Designing a nanobody against a sulfurtransferase

Target sulfurtransferase: MYGEEMTLADLERDNNGYLKDLNEWNEDIAVELSKEEGITLTDDSFKLINFLRNEYINNNANQPNERNMVKSLKDDWKGKLSTKELYVLFPKGPAKQAGKIAGLPETKRKGGY

Starting nanobody, numbered sequentially along the chain: EVQLVESGGGLVQPGGSLRLSCAASGRTFSDDLTGWFRQAPGQEREFVALIEKDNDDTDYSDSAKGRFTISRDNAKNTVYLQMNSLKPEDTGVYFCAALDSEDGTLKYWGQGTQVTVSS

The predicted pose of the binder on its target:
């Protein structure tokens, strides 16, 4: 009775597939999005996803670059963390792909800075 | 400033081989993540092979494992992608990318080289 949670099909998305309301996101929605992207989420994947959500929701809509991701996640990572590991987790780009799976708006950053 | 130039793309039959090269000018590859990405028509760009400090520190996408080999020749400041057993699904534009050690991001990208696998 209480247990029916919204699925991804119930949520509104923009033309590029980004959630319109980031407050409707949960980990089950993240898993559904990851299946569309062709990747399997691990505990390490969720470390980045949760970091990105925290930065957006609690830090003035900040969308970290890859350097900030590595710097912020390094201390809690089991083993080596560099940009390479982020691309292994999110082959289409850690900022873009992890941000989309995290239910966050499409990034507005352009190019490498 | 780093400039990257890819070469070695072309048309090849299924089962064939190609060797892509990425020559860099400016800063060297030795400290930075370098790799190959590809973009198929109508799809987003995704990683194919990555290399860090030396030829033992590599990673490959699932589709590339066992068929592609990334390597680096630091004396020539060049990174290679040996592609064997090519399939039509490998068709796309292949980009070389390099990390900016100051930014810690994959900032430098080549213009891409076309690989077409067709019978």
């Amino acid at each position: 009775m209480y247990g029916e949670e919204m699925t991804l099909a119930d949520l509104e998305r923009d033309n590029n597939g980004y959630l319109k309301d980031l407050n409707e996101w949960n980990e089950d929605i993240a898993v559904e999005l990851s299946k569309e992207e062709g990747i399997t989420l691990t505990d390490d994947s969720f470390k980045l996803i949760n970091f990105l959500r925290n930065e957006y929701i609690n830090n003035n809509a900040n969308q970290p670059n890859e350097r900030n991701m590595v710097k912020s996640l390094k201390d809690d990572w089991k083993g080596k963390l560099s940009t390479k590991e982020l691309y292994v987790l999110f082959p289409k780009g850690p900022a873009k792909q992890a941000g989309k799976i995290a239910g966050l708006p499409e990034t507005k950053r352009k190019g490498g800075y | 400033e780093v400039q990257l130039v890819e070469s070695g793309g072309g048309l090849v039959q299924p089962g064939g081989s190609l060797r892509l090269s990425c020559a860099a000018s400016g800063r060297t590859f030795s400290d930075d993540l370098t790799g190959w990405f590809r973009q198929a028509p109508g799809q987003e760009r995704e990683f194919v092979a990555l290399i860090e400090k030396d030829n033992d520190d590599t990673d490959y996408s699932d589709s590339a494992k066992g068929r592609f080999t990334i390597s680096r020749d630091n004396a020539k400041n060049t990174v290679y992608l040996q592609m064997n057993s090519l399939k039509p699904e490998d068709t796309g534009v292949y980009f070389c990318a390099a990390l900016d050690s100051e930014d810690g991001t994959l900032k430098y990208w080549g213009q891409g080289t076309q690989v077409t696998v067709s019978s």

All structures and outcomes here were predicted rather than measured, so real binding may differ.

Design 1 made D57S/G104T in the starting nanobody, the first baseline. Asp57 had formed salt bridges with target Lys80 and Lys84, and the Gly104 backbone had hydrogen-bonded to target Thr83. Following these changes, the binder was predicted to bind far more weakly. It could not be placed reliably on the target. Lost charge pairing or crowding at the glycine may have been responsible.

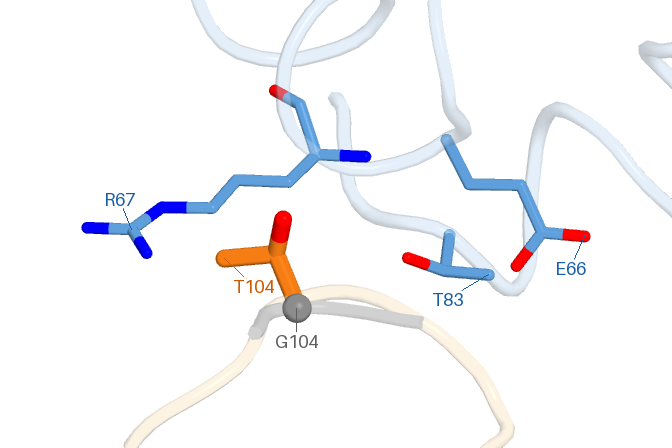
G104T overlaid on the baseline pose near target Glu66, Arg67 and Thr83, with the old residue gray, the new one orange and target residues blue. In every panel, a dashed line is a polar contact in that particular model; the text goes by what most predictions agree on, which may be fewer bonds.

Design 2 tried D103E/G104D. Asp103 had only grazed target Arg67, while Gly104 had its bond to target Thr83. For this binder, modelled association was disfavored relative to the baseline. No dependable pose emerged, so contacts could not explain the loss.

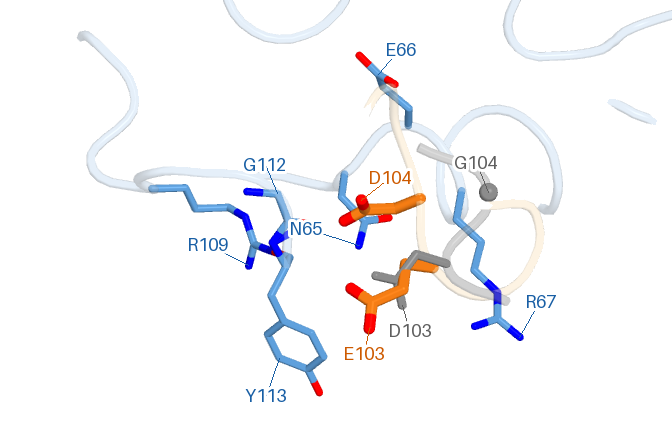
D103E/G104D overlaid on the baseline pose near target Asn65, Glu66, Arg67 and Arg109.

Design 3 carried E52D/L99I. Glu52 had paired with target Lys80, hydrogen-bonded to Ser82 and rested against Lys84, and Leu99 had touched target Thr83. Predicted binding, given these changes, dropped sharply. The binding mode was uncertain. Both swaps were conservative, but aspartate is one methylene shorter and may have fallen short of its partners, while isoleucine branches closer to the backbone.

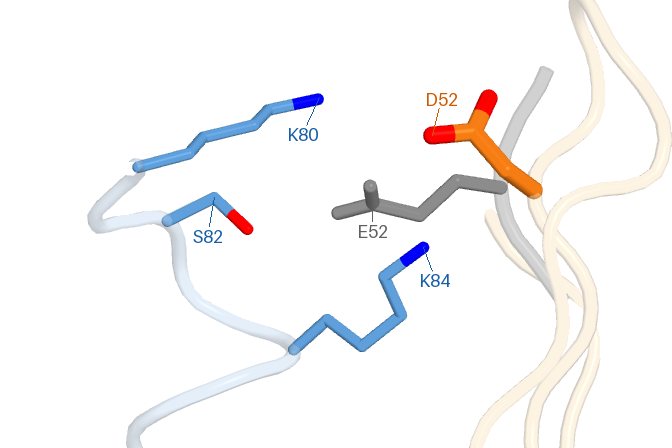
E52D beside target Lys80, Ser82 and Lys84.

Design 4 introduced T105D/K107S in CDR3. Thr105 had leaned on target Glu66, and Lys107 had no lasting contact. Computed binding strength seemed far higher than for the baseline, and this became the new baseline. Asp105 packed against target Asn65 and Glu66, hydrogen-bonded to the Glu66 backbone and formed a salt bridge with Arg109. Binder Gly104 also gained a backbone bond to target Glu66, while Ser107 just brushed target Gly111. The new bonds probably outweighed placing an acid near Glu66, though removing the lysine may also have helped.

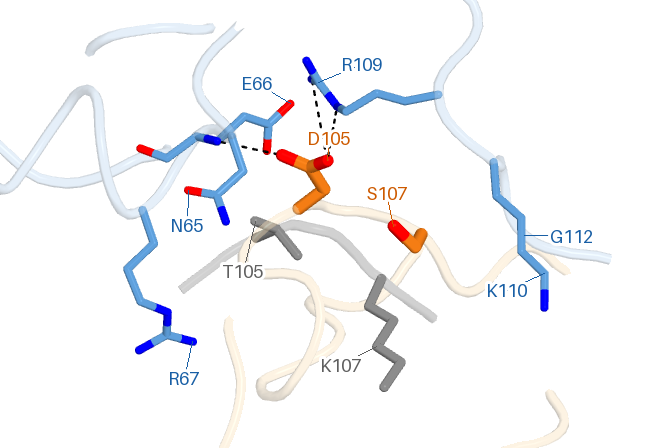
T105D/K107S among target Asn65, Glu66, Arg67 and Arg109.

Design 5 added D59G/D100E. Asp59 had formed a salt bridge with target Lys84 and touched Val88, whereas Asp100 had barely reached target Arg67. Here the changes lowered predicted binding. Gly59 kept only glancing contacts, Glu100 had no steady partner, and binder Glu52 lost its bridge to target Lys80. A looser hold on the lysines was a plausible cause, but the two changes were not separated.

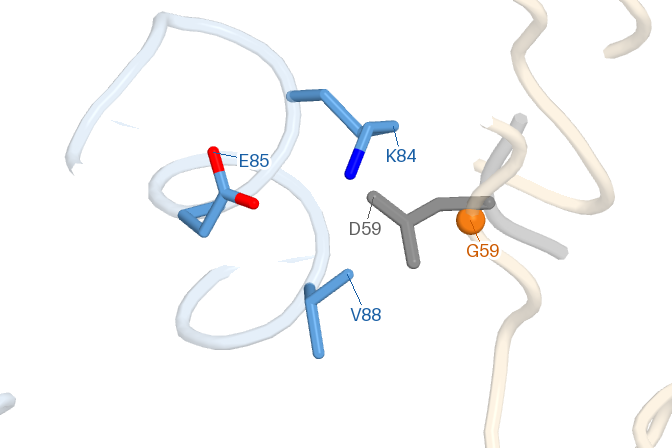
D59G facing target Lys84, Glu85 and Val88.

Design 6 combined E52D/G104V. Glu52 had engaged target Lys80, Ser82 and Lys84, and Gly104 had made backbone-to-backbone hydrogen bonds with target Glu66 and Arg67. Following these changes, the binder was expected to bind far more weakly. With no trustworthy pose, the cause stayed open: the shorter acid, a branched side chain where the backbones met, or both.

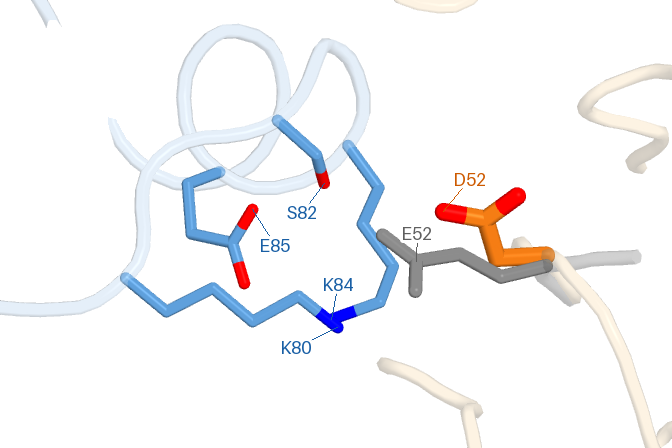
E52D overlaid on the baseline pose near target Lys80, Ser82, Lys84 and Glu85.

Design 7 made D105S/S107N. Asp105 had contacted target Asn65, Glu66 and Arg109, and Ser107 had skimmed target Gly111. For this binder, predicted association was disfavored relative to the baseline. Ser105 kept only the packing against Glu66, and Asn107 hardly touched target Arg109. Losing the aspartate's salt bridge and hydrogen bond was the likeliest explanation.

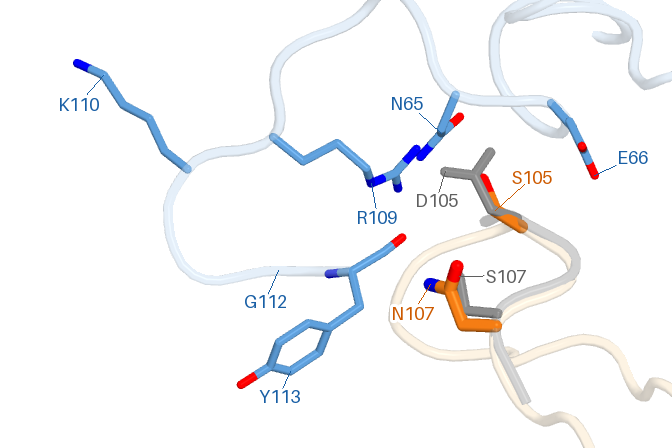
D105S/S107N near target Asn65, Glu66 and Arg109.

Design 8 put N55E/D57W into CDR2. Asn55 had lightly touched target Lys80, and Asp57 had bridged target Lys80 and Lys84. Modelled binding, given this pair, dropped steeply. No reliable complex was found. Tryptophan cannot form salt bridges, and the extra acid at 55 apparently did not compensate.

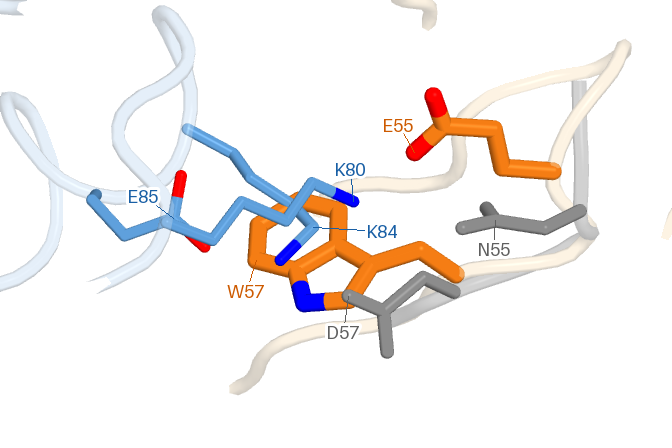
N55E/D57W overlaid on the baseline pose near target Lys80, Lys84 and Glu85.

Design 9 tried D105Y/S107N. Asp105 had bonded to target Arg109 and the Glu66 backbone, while Ser107 had made little contact. Predicted binding strength seemed far lower than for the baseline. Tyr105 lay against target Asn65, Glu66, Ala95 and Arg109, but the binder shifted and its Glu52 lost the bridge to target Lys80. Broader packing seemed a poor substitute for the aspartate's polar bonds.

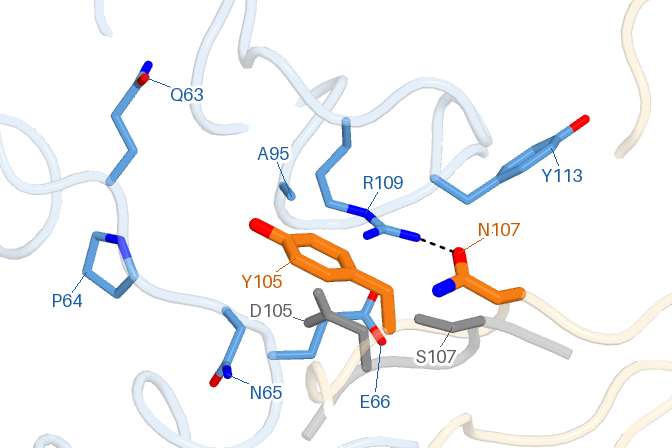
D105Y/S107N among target Asn65, Glu66, Ala95 and Arg109.

Design 10 carried T58W/G104E. Thr58 had grazed target Lys84, and Gly104 had paired with the backbone of target Glu66 and Arg67. Here the changes greatly lowered computed binding. Trp58 found no stable contact. Glu104 hydrogen-bonded to target Asn65 in place of the backbone pairing, and binder Asp103 and Asp105 lost contacts with Asn65. The added side chain may have displaced its neighbors.

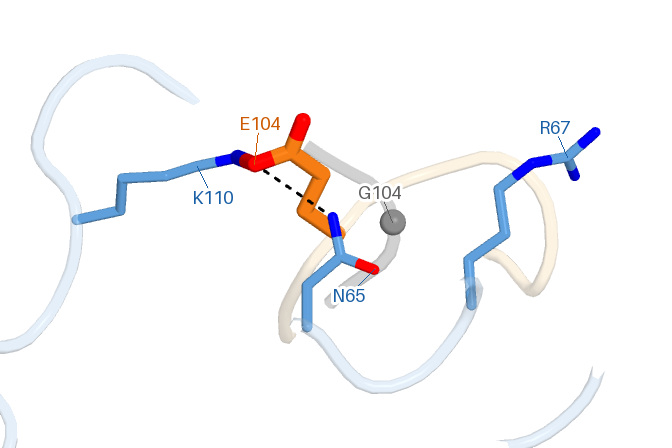
G104E beside target Asn65, Arg67 and Lys110.

Design 11 introduced D103H/G104Y. The Asp103 backbone had hydrogen-bonded to target Asn65, next to the bonds from Gly104 to target Glu66 and Arg67. Following these changes, the binder was predicted to bind far more weakly. Its placement was unresolved, but two rings may simply have been too bulky for such a close approach.

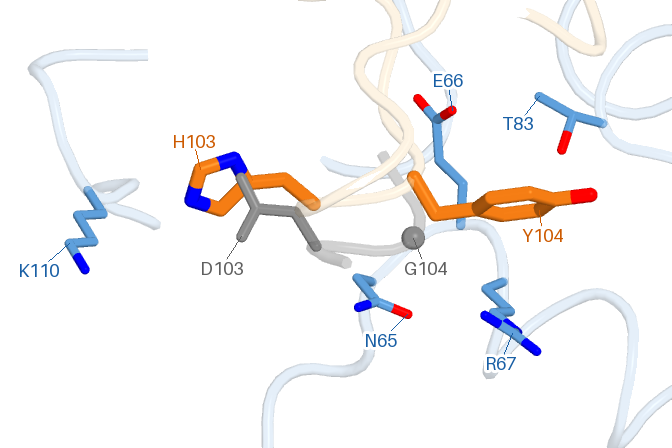
D103H/G104Y near target Asn65, Glu66, Arg67 and Thr83.

Design 12 made E52S/D105L, replacing the salt-bridge partners of target Lys80 and Arg109, respectively. For this binder, modelled association was strongly disfavored relative to the baseline. Ser52 barely reached target Lys84, and Leu105 rested on target Asn65 and Glu66 without polar bonds. Either missing acid could have accounted for the decline.

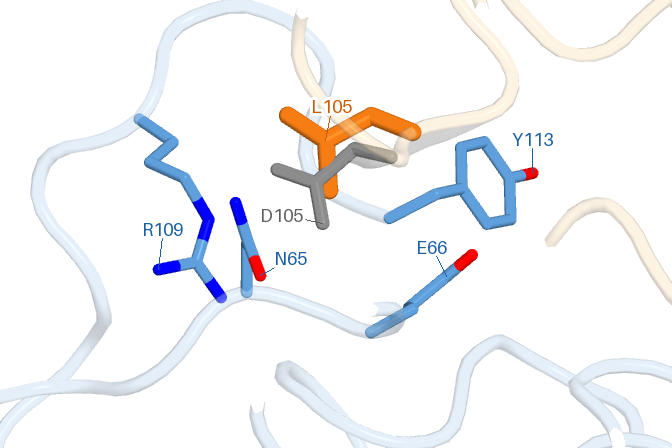
D105L beside target Asn65, Glu66, Arg109 and Tyr113.

Design 13 combined D59G/S101F. Asp59 had contacted target Lys84 and Val88, and Ser101 had only brushed target Arg67. Predicted binding, given these changes, stayed about level, and the baseline was kept. Gly59 again gave up the Lys84 salt bridge, while the Phe101 backbone hydrogen-bonded to Arg67. Perhaps that bond offset the loss, or Asp59 mattered less than design 5 had suggested.

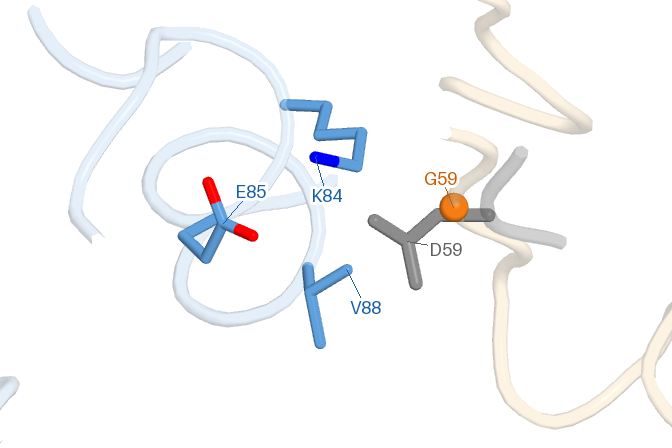
D59G next to target Lys84, Glu85 and Val88.

Design 14 tried D57L/D103P. Asp57 had paired with target Lys80 and Lys84, and the Asp103 backbone with target Asn65. Computed binding strength seemed far lower than for the baseline. There was no credible pose to inspect. Leucine removed a charge, and proline restricts the backbone and lacks an amide hydrogen, so either could have hurt.

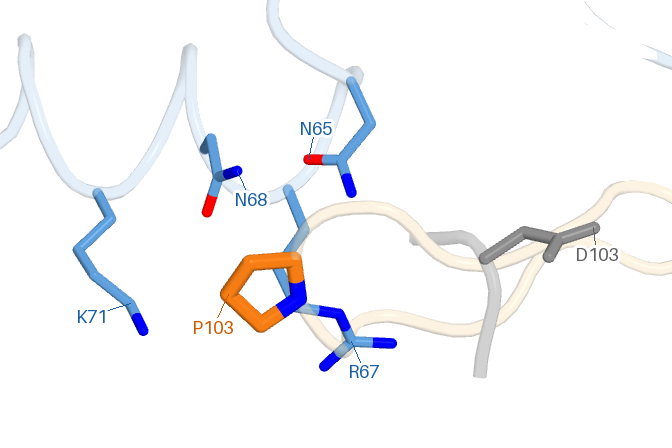
D103P overlaid on the baseline pose near target Asn65, Arg67, Asn68 and Lys71.

Design 15 carried D103Y/G104R. The old residues had bonded through their backbones to target Asn65, Glu66 and Arg67. Here the changes lowered predicted binding by a wide margin. Tyr103 scarcely touched Asn65, and Arg104 instead hydrogen-bonded to the backbone of target Gln63 and Pro64. The pose moved, and binder Glu44 lost its bridge to target Lys92. The new bonds apparently could not replace the original backbone pairing.

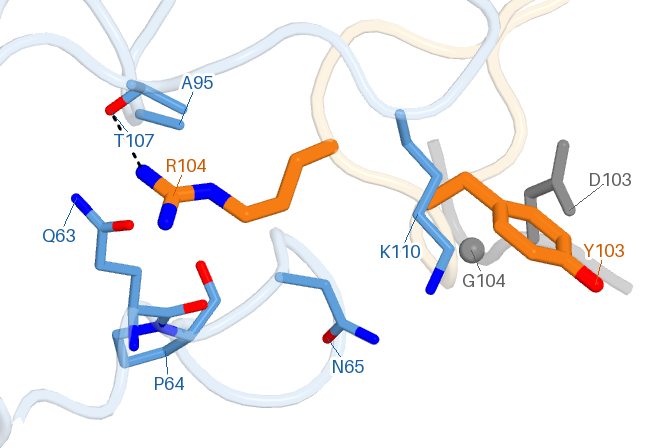
D103Y/G104R near target Gln63, Pro64 and Asn65, with the old binder overlaid on the new pose.

Design 16 introduced D100S/S101D. Both old residues had made only glancing contact with target Arg67. Following these changes, the binder was predicted to bind more strongly, and it became the baseline. Ser100 still barely met Arg67, but Asp101 formed both a salt bridge and a backbone hydrogen bond with it. Moving the acid one position along probably brought it within reach of the arginine.

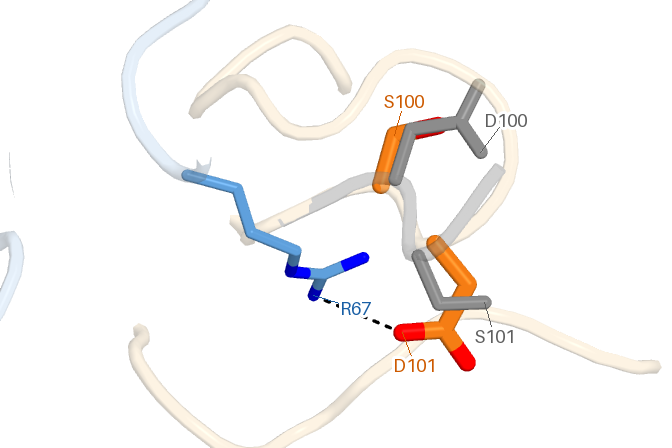
D100S/S101D beside target Arg67.

The best overall was design 16, carrying D100S/S101D/T105D/K107S. It had a confidently modelled interface and was predicted to bind far better than the start.

Final sequence: EVQLVESGGGLVQPGGSLRLSCAASGRTFSDDLTGWFRQAPGQEREFVALIEKDNDDTDYSDSAKGRFTISRDNAKNTVYLQMNSLKPEDTGVYFCAALSDEDGDLSYWGQGTQVTVSS

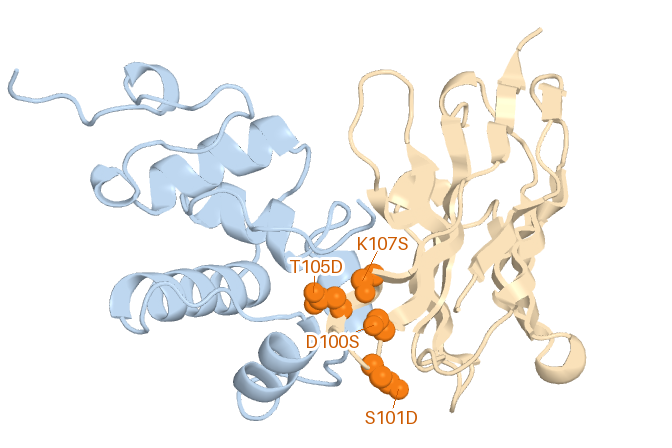
The whole final complex, with the target pale blue, the binder pale orange and the side chains changed by D100S/S101D/T105D/K107S as orange spheres.

For this target, the predictions favored well-placed acids facing its basic residues. In CDR2, that meant Glu52 and Asp57 against target Lys80 and Lys84, with weaker evidence for Asp59. In CDR3, they favored Asp101 facing target Arg67, glycine at 104 for backbone pairing with target Glu66 and Arg67, and Asp105 bonding to the Glu66 backbone. The bridge from Asp105 to target Arg109 was absent from the final model, so it may be dispensable. Binder Phe37, Phe47, Leu50 and Leu106 supplied hydrophobic packing around target Tyr87, and binder Glu44 paired with target Lys92 and Lys96, though none of these was varied.

The predictions went against every side chain tried at binder position 104, against shortening Glu52, and against neutral replacements for Asp57 or Asp105. Because changes always came in pairs, these recurring patterns are better guides than any single design.